The target was elongation factor 1-beta from Candidatus Bathyarchaeota.

Target sequence: MPQIRQTIQMPQMRVPRTIKGGNYMGAILVVYKVFPEDIVQDFEPLKEKVKAILPQSSSVEGWGTEDVAFGLKALLVQVRFPEDKMGIVEEFETSLAKIPGVSQAEAFNIRRTSRD

Starting minibinder sequence: DDDEERFRRAYATLVRRYERAAERVEQGESKAEVRRRKDRLYAKLRRRILAEIPKDNPELAREMIRGFERLRRDFLDFLARQ

Computed backbone of the complex, before any changes:
């Protein structure tokens, strides 16, 4: 089944101060679906691994789970990235897919915000 | 959700997981370790199917298990070729 990789940007309030190229920064909000390799009853260890690989200036905005069937579940995580750092989203996505115990990770909701 | 739709979702998920496992083996991950993880997953899924599929449709449970076993066997054949 196709996953929604992009969606309408919803505003999020973040007010960075910058010196050039714009005196404010937006954020990129991505919701990831993280598929464990095994049937997972407790997602807290995986959540800790995800937090451990967050890039600088990024944060987890929320968690969820998606039930597939027969105990197969995916972890949902919404991550906020700074818009002005080149490659930061790709860096995180590469690291996310390499977490031990993760079979696959994919973005299915991407939003951008503006901050003034 | 009916039980056939649950099977289709789980089957699609397993296909993706086996495809990713094959990619990891091609990238150098240990065949023995990957096989062990997939064998554990298969055993857990089998138990869950037997526990969760309604007792008035045991043939569906058997068909599901056969389908997942085929995926596992196809993956083992891939490993033998690596």
């Amino acid at each position: 089944m196709p996953q929604i990789r992009q969606t309408i940007q919803m505003p999020q309030m973040r007010v960075p101060r910058t010196i050039k190229g714009g005196n404010y920064m937006g954020a990129i909000l991505v919701v990831y679906k993280v598929f464990p390799e095994d049937i997972v009853q407790d997602f807290e260890p995986l959540k800790e691994k995800v937090k451990a690989i967050l890039p600088q200036s990024s944060s987890v905005e929320g968690w969820g789970t998606e039930d597939v069937a027969f105990g197969l579940k995916a972890l949902l995580v919404q991550v906020r990235f700074p818009e002005d750092k080149m490659g930061i989203v790709e860096e995180f996505e590469t690291s996310l897919a390499k977490i031990p115990g993760v079979s696959q990770a994919e973005a299915f909701n991407i939003r951008r915000t503006s901050r003034d | 959700d009916d039980d056939e739709e649950r099977f289709r979702r789980a089957y699609a998920t397993l296909v993706r997981r086996y495809e990713r496992a094959a990619e990891r083996v091609e990238q150098g991950e240990s065949k023995a370790e990957v096989r062990r993880r997939k064998d554990r997953l298969y055993a857990k899924l089998r138990r869950r199917i037997l526990a969760e599929i309604p007792k008035d449709n045991p043939e569906l449970a058997r068909e599901m298990i056969r389908g997942f076993e085929r995926l596992r066997r196809d993956f083992l054949d891939f490993l033998a070729r690596q």

All structures and binding effects here were computed by a structure prediction model, so they are plausible guesses rather than measurements.

Round 1 mutated Thr13 to Ala in the binder's first helix, and predicted binding was stronger. Both side chains only grazed target Val68 and Leu72, so the direct contacts did not explain the gain. Elsewhere, binder Arg16 came to rest on target Gln104, while binder Arg37 and Lys44 stopped packing against target Glu37 and Asp38, respectively. This design became the parent.

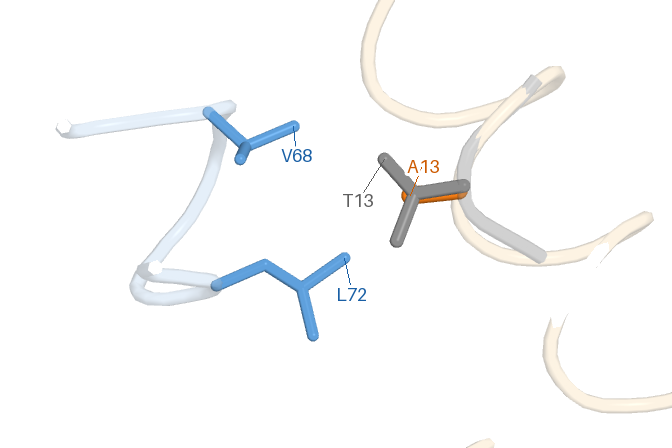
Thr13 to Ala near target Val68 and Leu72, with the old binder laid onto the new pose, the old side chain gray, the new one orange and target residues blue. Dashes in these pictures mark polar contacts in a single prediction; the discussion ignores those that don't recur across predictions.

In round 2, Leu14 to Met increased predicted affinity. The leucine, also in the first helix, had made no consistent contact, whereas the methionine reached Leu72 on a target strand. Its longer, flexible side chain probably suited that hydrophobic surface. Binder Leu45 also traded target Leu72 for Phe70, and binder Leu41 met target Ile39. Met14 was kept.

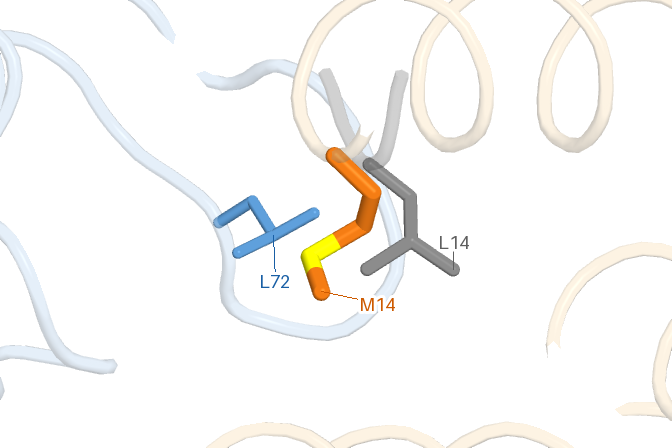
Leu14 to Met beside target Leu72.

Round 3 changed Arg6 to Glu, early in the first helix, and predicted affinity fell. Arginine had lain against target Phe70. Glutamate kept that contact, added target Ala69 and hydrogen-bonded to the Phe70 backbone, but binder Met14 came away from target Leu72. That loss may have outweighed the local additions. The parent was retained.

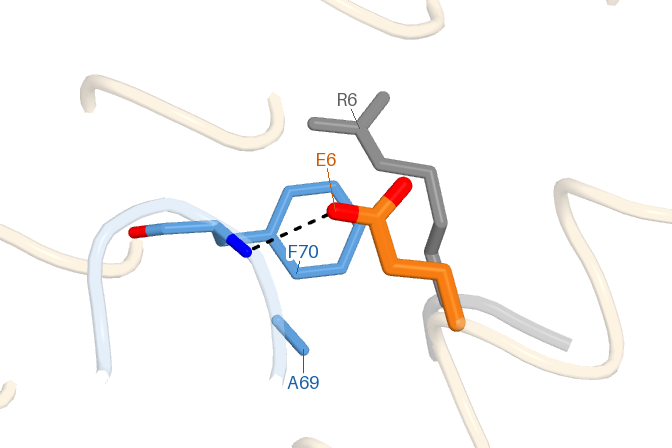
Arg6 to Glu with target Ala69 and Phe70.

Predicted binding became stronger with Arg16 to Met in round 4. Both residues packed from the first helix against target Phe35 and Gln104. Since the partners were unchanged, the likely difference was that methionine covered this partly aromatic strand surface without bringing a charge to it. Met16 joined the parent.

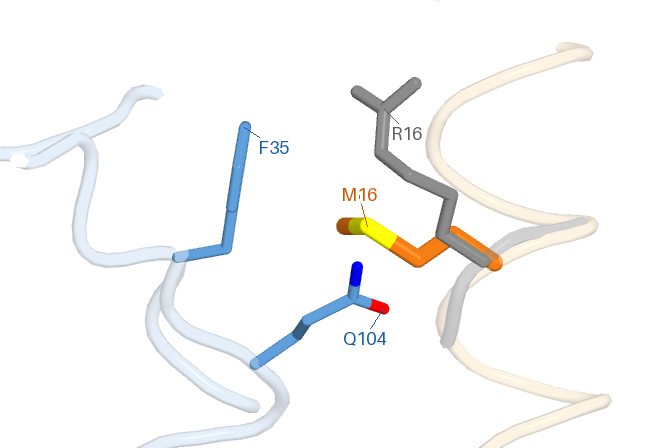
Arg16 to Met with target Phe35 and Gln104.

Round 5 took the neighbouring Arg17 to Phe, and predicted affinity decreased. Arginine's hydrogen bond to the backbone of target Pro36 gave way to ring contacts with target Pro36, Glu37, Leu72 and Ser103. Binder Lys38 gained a hydrogen bond to the target backbone, but binder Arg20 and Arg24 lost such bonds, and binder Met14 again left target Leu72. The bulky ring may have crowded the methionine out. The mutation was dropped.

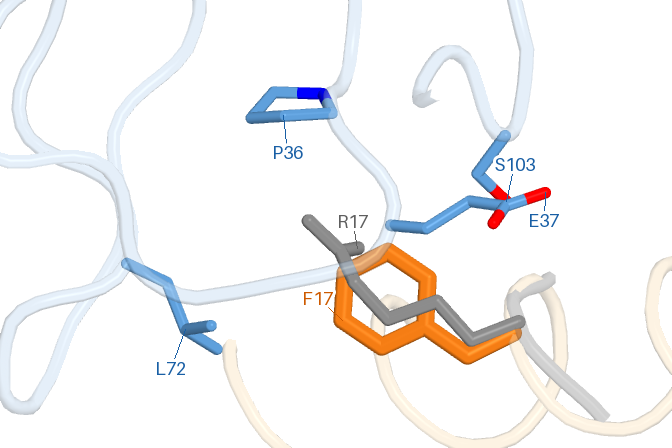
Arg17 to Phe among target Pro36, Glu37, Leu72 and Ser103, with the old binder laid onto the new pose.

Ile49 to Val, in round 6, left predicted binding about the same. Either side chain reached target Phe70 from the second helix, suggesting that isoleucine's extra carbon mattered little there. The parent kept Ile49.

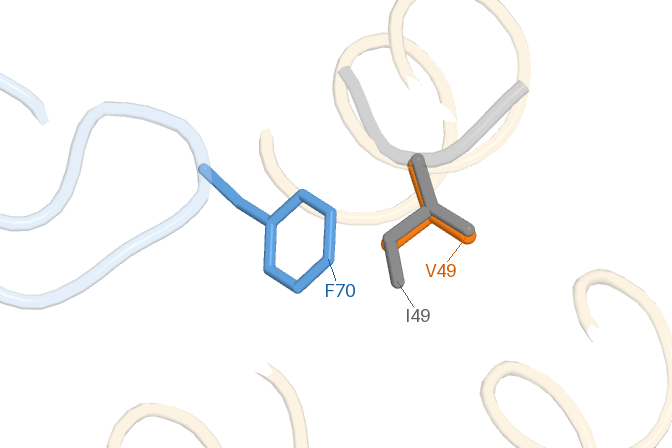
Ile49 to Val next to target Phe70.

Round 7 mutated Arg9 to Ile in the first helix, and predicted binding was far weaker. Arginine had donated a hydrogen bond to the backbone of target Val68. Isoleucine touched the same residue, but its side chain had no donor to offer. The size of the drop suggested that this bond helped anchor the helix to the target strand, and Arg9 stayed.

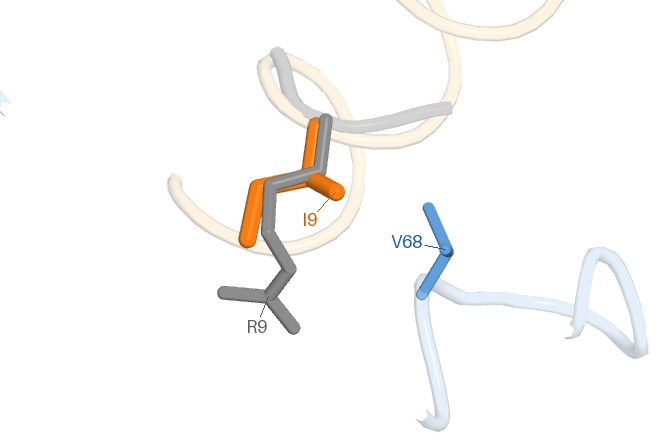
Arg9 to Ile beside target Val68.

Round 8 tried Arg17 to Ile, and predicted affinity rose. Isoleucine gave up the hydrogen bond to target Pro36 and lay against target Glu37. Binder Arg20 also settled on that glutamate, and binder Glu19 gained packing and a backbone hydrogen bond with target Gln6. Hydrogen bonds to target Val102 and Ser103 disappeared, as did binder Arg37's salt bridge to target Glu37. Unlike phenylalanine, isoleucine left binder Met14 on target Leu72, so a compact hydrophobic residue seemed to fit better than a ring. Ile17 was carried forward.

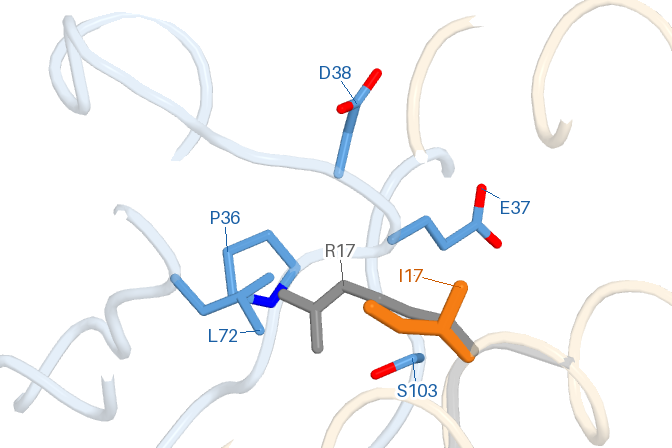
Arg17 to Ile among target Pro36, Glu37, Asp38, Leu72 and Ser103, with the old binder laid onto the new pose.

With Glu26 to Met in round 9, predicted affinity was essentially unchanged. The glutamate had formed a salt bridge from the first helix to target Arg5, while methionine found no lasting partner. Binder Glu19 also let go of target Ile4 and Gln6, and binder Arg20 regained its hydrogen bond to target Ser103. These changes were perhaps minor or offset one another, and the parent stood.

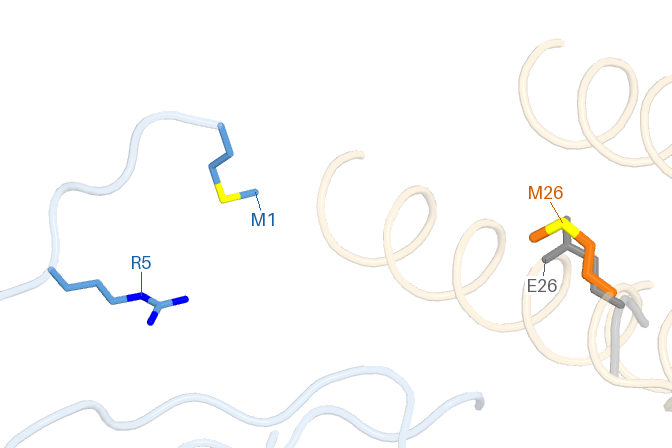
Glu26 to Met with target Met1 and Arg5.

Round 10 changed Val15 to Met in the first helix, and predicted binding held steady. Valine's contact with target Ile8 was not replaced, and binder Glu19 again lost target Ile4 and Gln6. This suggested that the target's N-terminal stretch contributed little. The mutation was not kept.

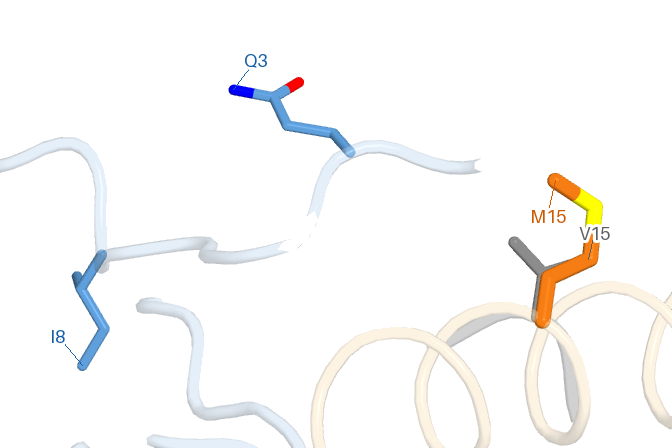
Val15 to Met with target Gln3 and Ile8.

In round 11, Leu45 to Phe made predicted binding weaker. Leucine had touched target Phe70 from the second helix. Phenylalanine touched both Phe70 and Leu72 of the target, and binder Arg48 picked up target Gly71. Added contacts did not account for the decline, although a rigid ring may have fitted this space less comfortably. Leu45 remained.

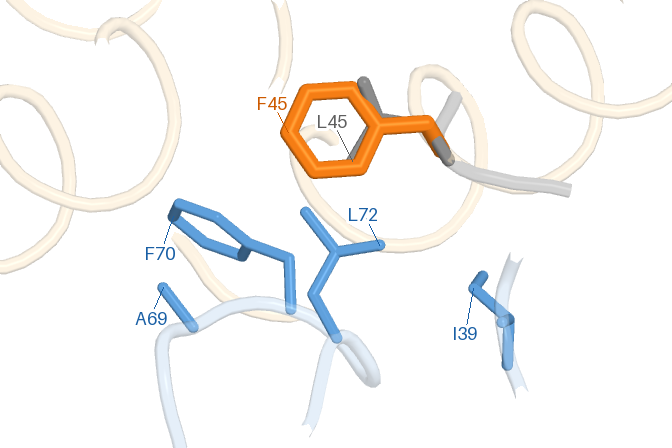
Leu45 to Phe among target Ile39, Ala69, Phe70 and Leu72.

Round 12 combined Ala13 to Leu, Arg48 to Lys and Phe78 to Tyr, and predicted affinity stayed about level. Leu13 packed against target Phe35, Val68 and Leu72, going well beyond alanine's light touch, but binder Met16 lost target Phe35 and binder Glu19 lost contacts with target Ile4 and Gln6. In the second helix, Lys48 preserved the contact with target Phe70. In the third, Tyr78 lacked phenylalanine's faint contact with target Ile4. Leu13 may simply have taken over surface from Met16, though the individual effects could not be separated. None of the mutations was adopted.

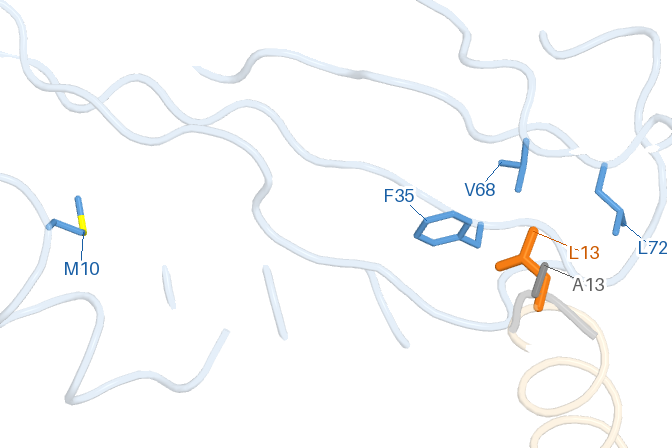
Ala13 to Leu among target Met10, Phe35, Val68 and Leu72.

Round 13 introduced Arg24 to Pro, Glu26 to Asp and Phe78 to Trp, and predicted affinity fell sharply. In the parent, Arg24 and Glu26 had formed salt bridges with target Glu37 and Arg5, respectively, and Phe78 had brushed target Ile4. The variant could not be placed reliably on the target, so its contacts were unknown. Proline lacks the backbone NH that a helix needs and might have disrupted the first helix while removing a salt bridge, but it was not tested alone. The set was discarded.

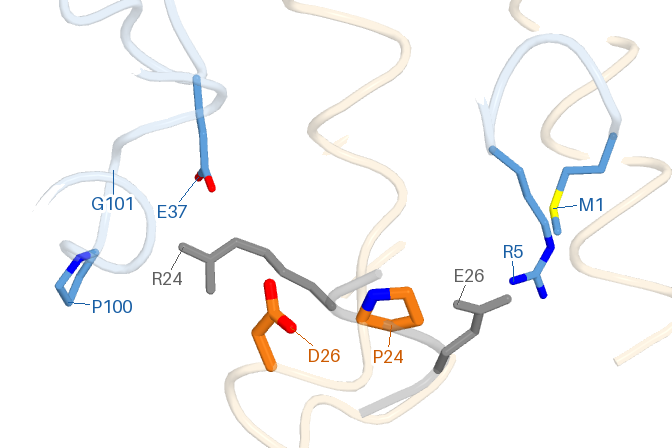
Arg24 to Pro and Glu26 to Asp near target Met1, Arg5, Glu37, Pro100 and Gly101, with the variant laid onto the earlier design's pose.

Arg20 to Lys, in round 14, made no appreciable difference to predicted binding. Lysine kept this first-helix position against target Glu37 and Ser103, but lacked arginine's salt bridge to that glutamate and its hydrogen bond to the backbone of target Val102. Binder Glu19 also lost target Ile4 and Gln6. Arginine's polar contacts thus appeared dispensable, but with no gain the parent was unchanged.

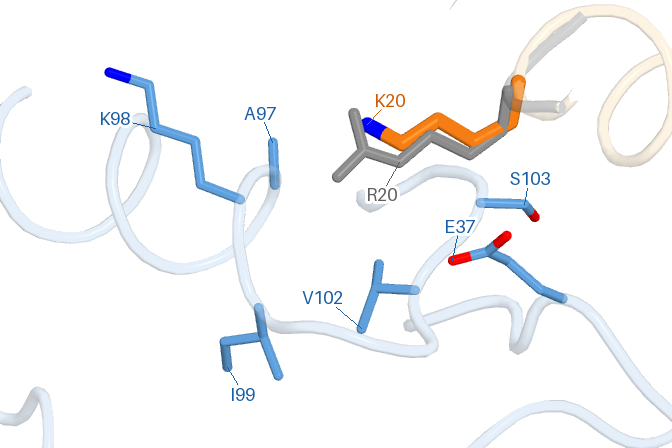
Arg20 to Lys near target Glu37, Ala97, Val102 and Ser103.

Round 15 combined Arg20 to Lys with Lys31 to Pro and Leu41 to Val, and predicted affinity increased. Lys20 again packed against target Glu37 and Ser103 without arginine's polar bonds, and this time hydrogen-bonded to the backbone of target Ala97. In the second helix, position 31 had no regular target partner before or after. Val41 kept leucine's contact with target Asp38 but lost target Ile39, which binder Lys44 took up. Because Lys20 alone had been neutral, the gain presumably needed at least one of the other mutations, though neither could be singled out. All three entered the parent.

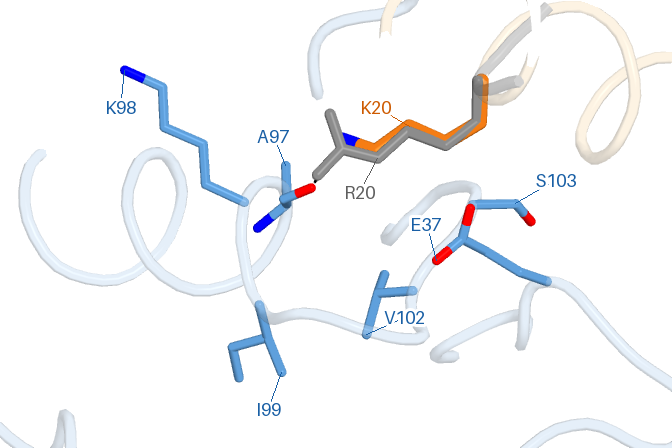
Arg20 to Lys with target Glu37, Ala97, Lys98, Ile99, Val102 and Ser103.

Round 16 mutated Glu23 to Leu, and predicted affinity barely moved. Neither residue engaged the target consistently from this first-helix position, so the added hydrophobic surface probably had nothing to cover. Binder Lys20 gained a hydrogen bond to the backbone of target Val102 without evident benefit. Glu23 was retained.

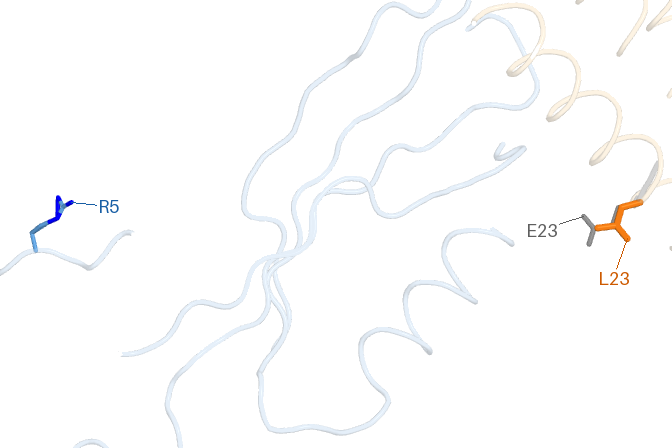
Glu23 to Leu with target Arg5.

In round 17, Arg81 to Glu left predicted binding much as it was. This third-helix position made no stable target contact with either charge, which probably explained the tolerance. The parent was kept.

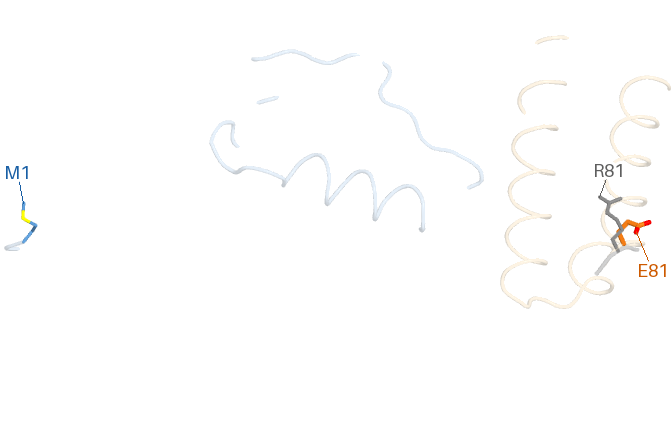
Arg81 to Glu with target Met1.

The best design was the parent from round 15, with far stronger predicted binding than the start. It carried Thr13 to Ala, Leu14 to Met, Arg16 to Met, Arg17 to Ile, Arg20 to Lys, Lys31 to Pro and Leu41 to Val.

Final sequence: DDDEERFRRAYAAMVMIYEKAAERVEQGESPAEVRRRKDRVYAKLRRRILAEIPKDNPELAREMIRGFERLRRDFLDFLARQ

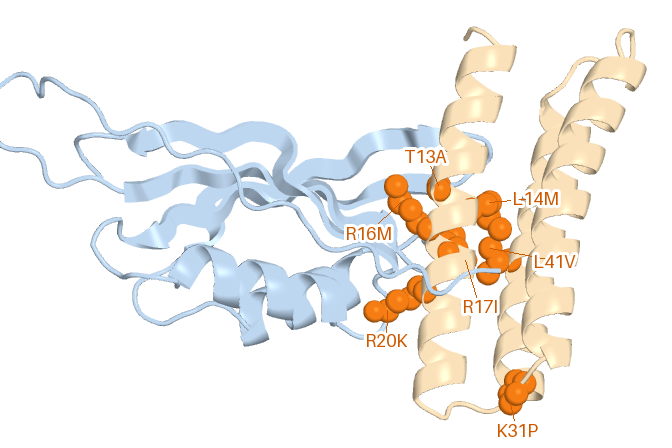
The whole final complex, with the target pale blue, the binder pale orange and side chains that differ from the start as orange spheres.

Overall, the predictions favored a binder that surrounded the target's loop residue Phe70, using Arg6, Ala10, Leu45, Arg48, Ile49, Glu52, Ile53 and Met64. Along the first helix they favored nonaromatic hydrophobic side chains: Met14 on target Leu72, Met16 on target Phe35 and Gln104, and Ile17 against target Glu37. Alanine was preferred to threonine at binder position 13, though leucine was tolerated in combination. Basic binder residues supplied the polar contacts, with Arg9, Lys20 and Lys38 bonding to the target backbone and Arg24 and Lys44 pairing with target Glu37 and Asp38.

The predictions argued against giving up binder Arg9's hydrogen bond, against glutamate at binder position 6 and phenylalanine at 17 or 45, and, less certainly, against proline at 24. Single mutations facing the target's N-terminal stretch or lying outside the interface brought no predicted gain.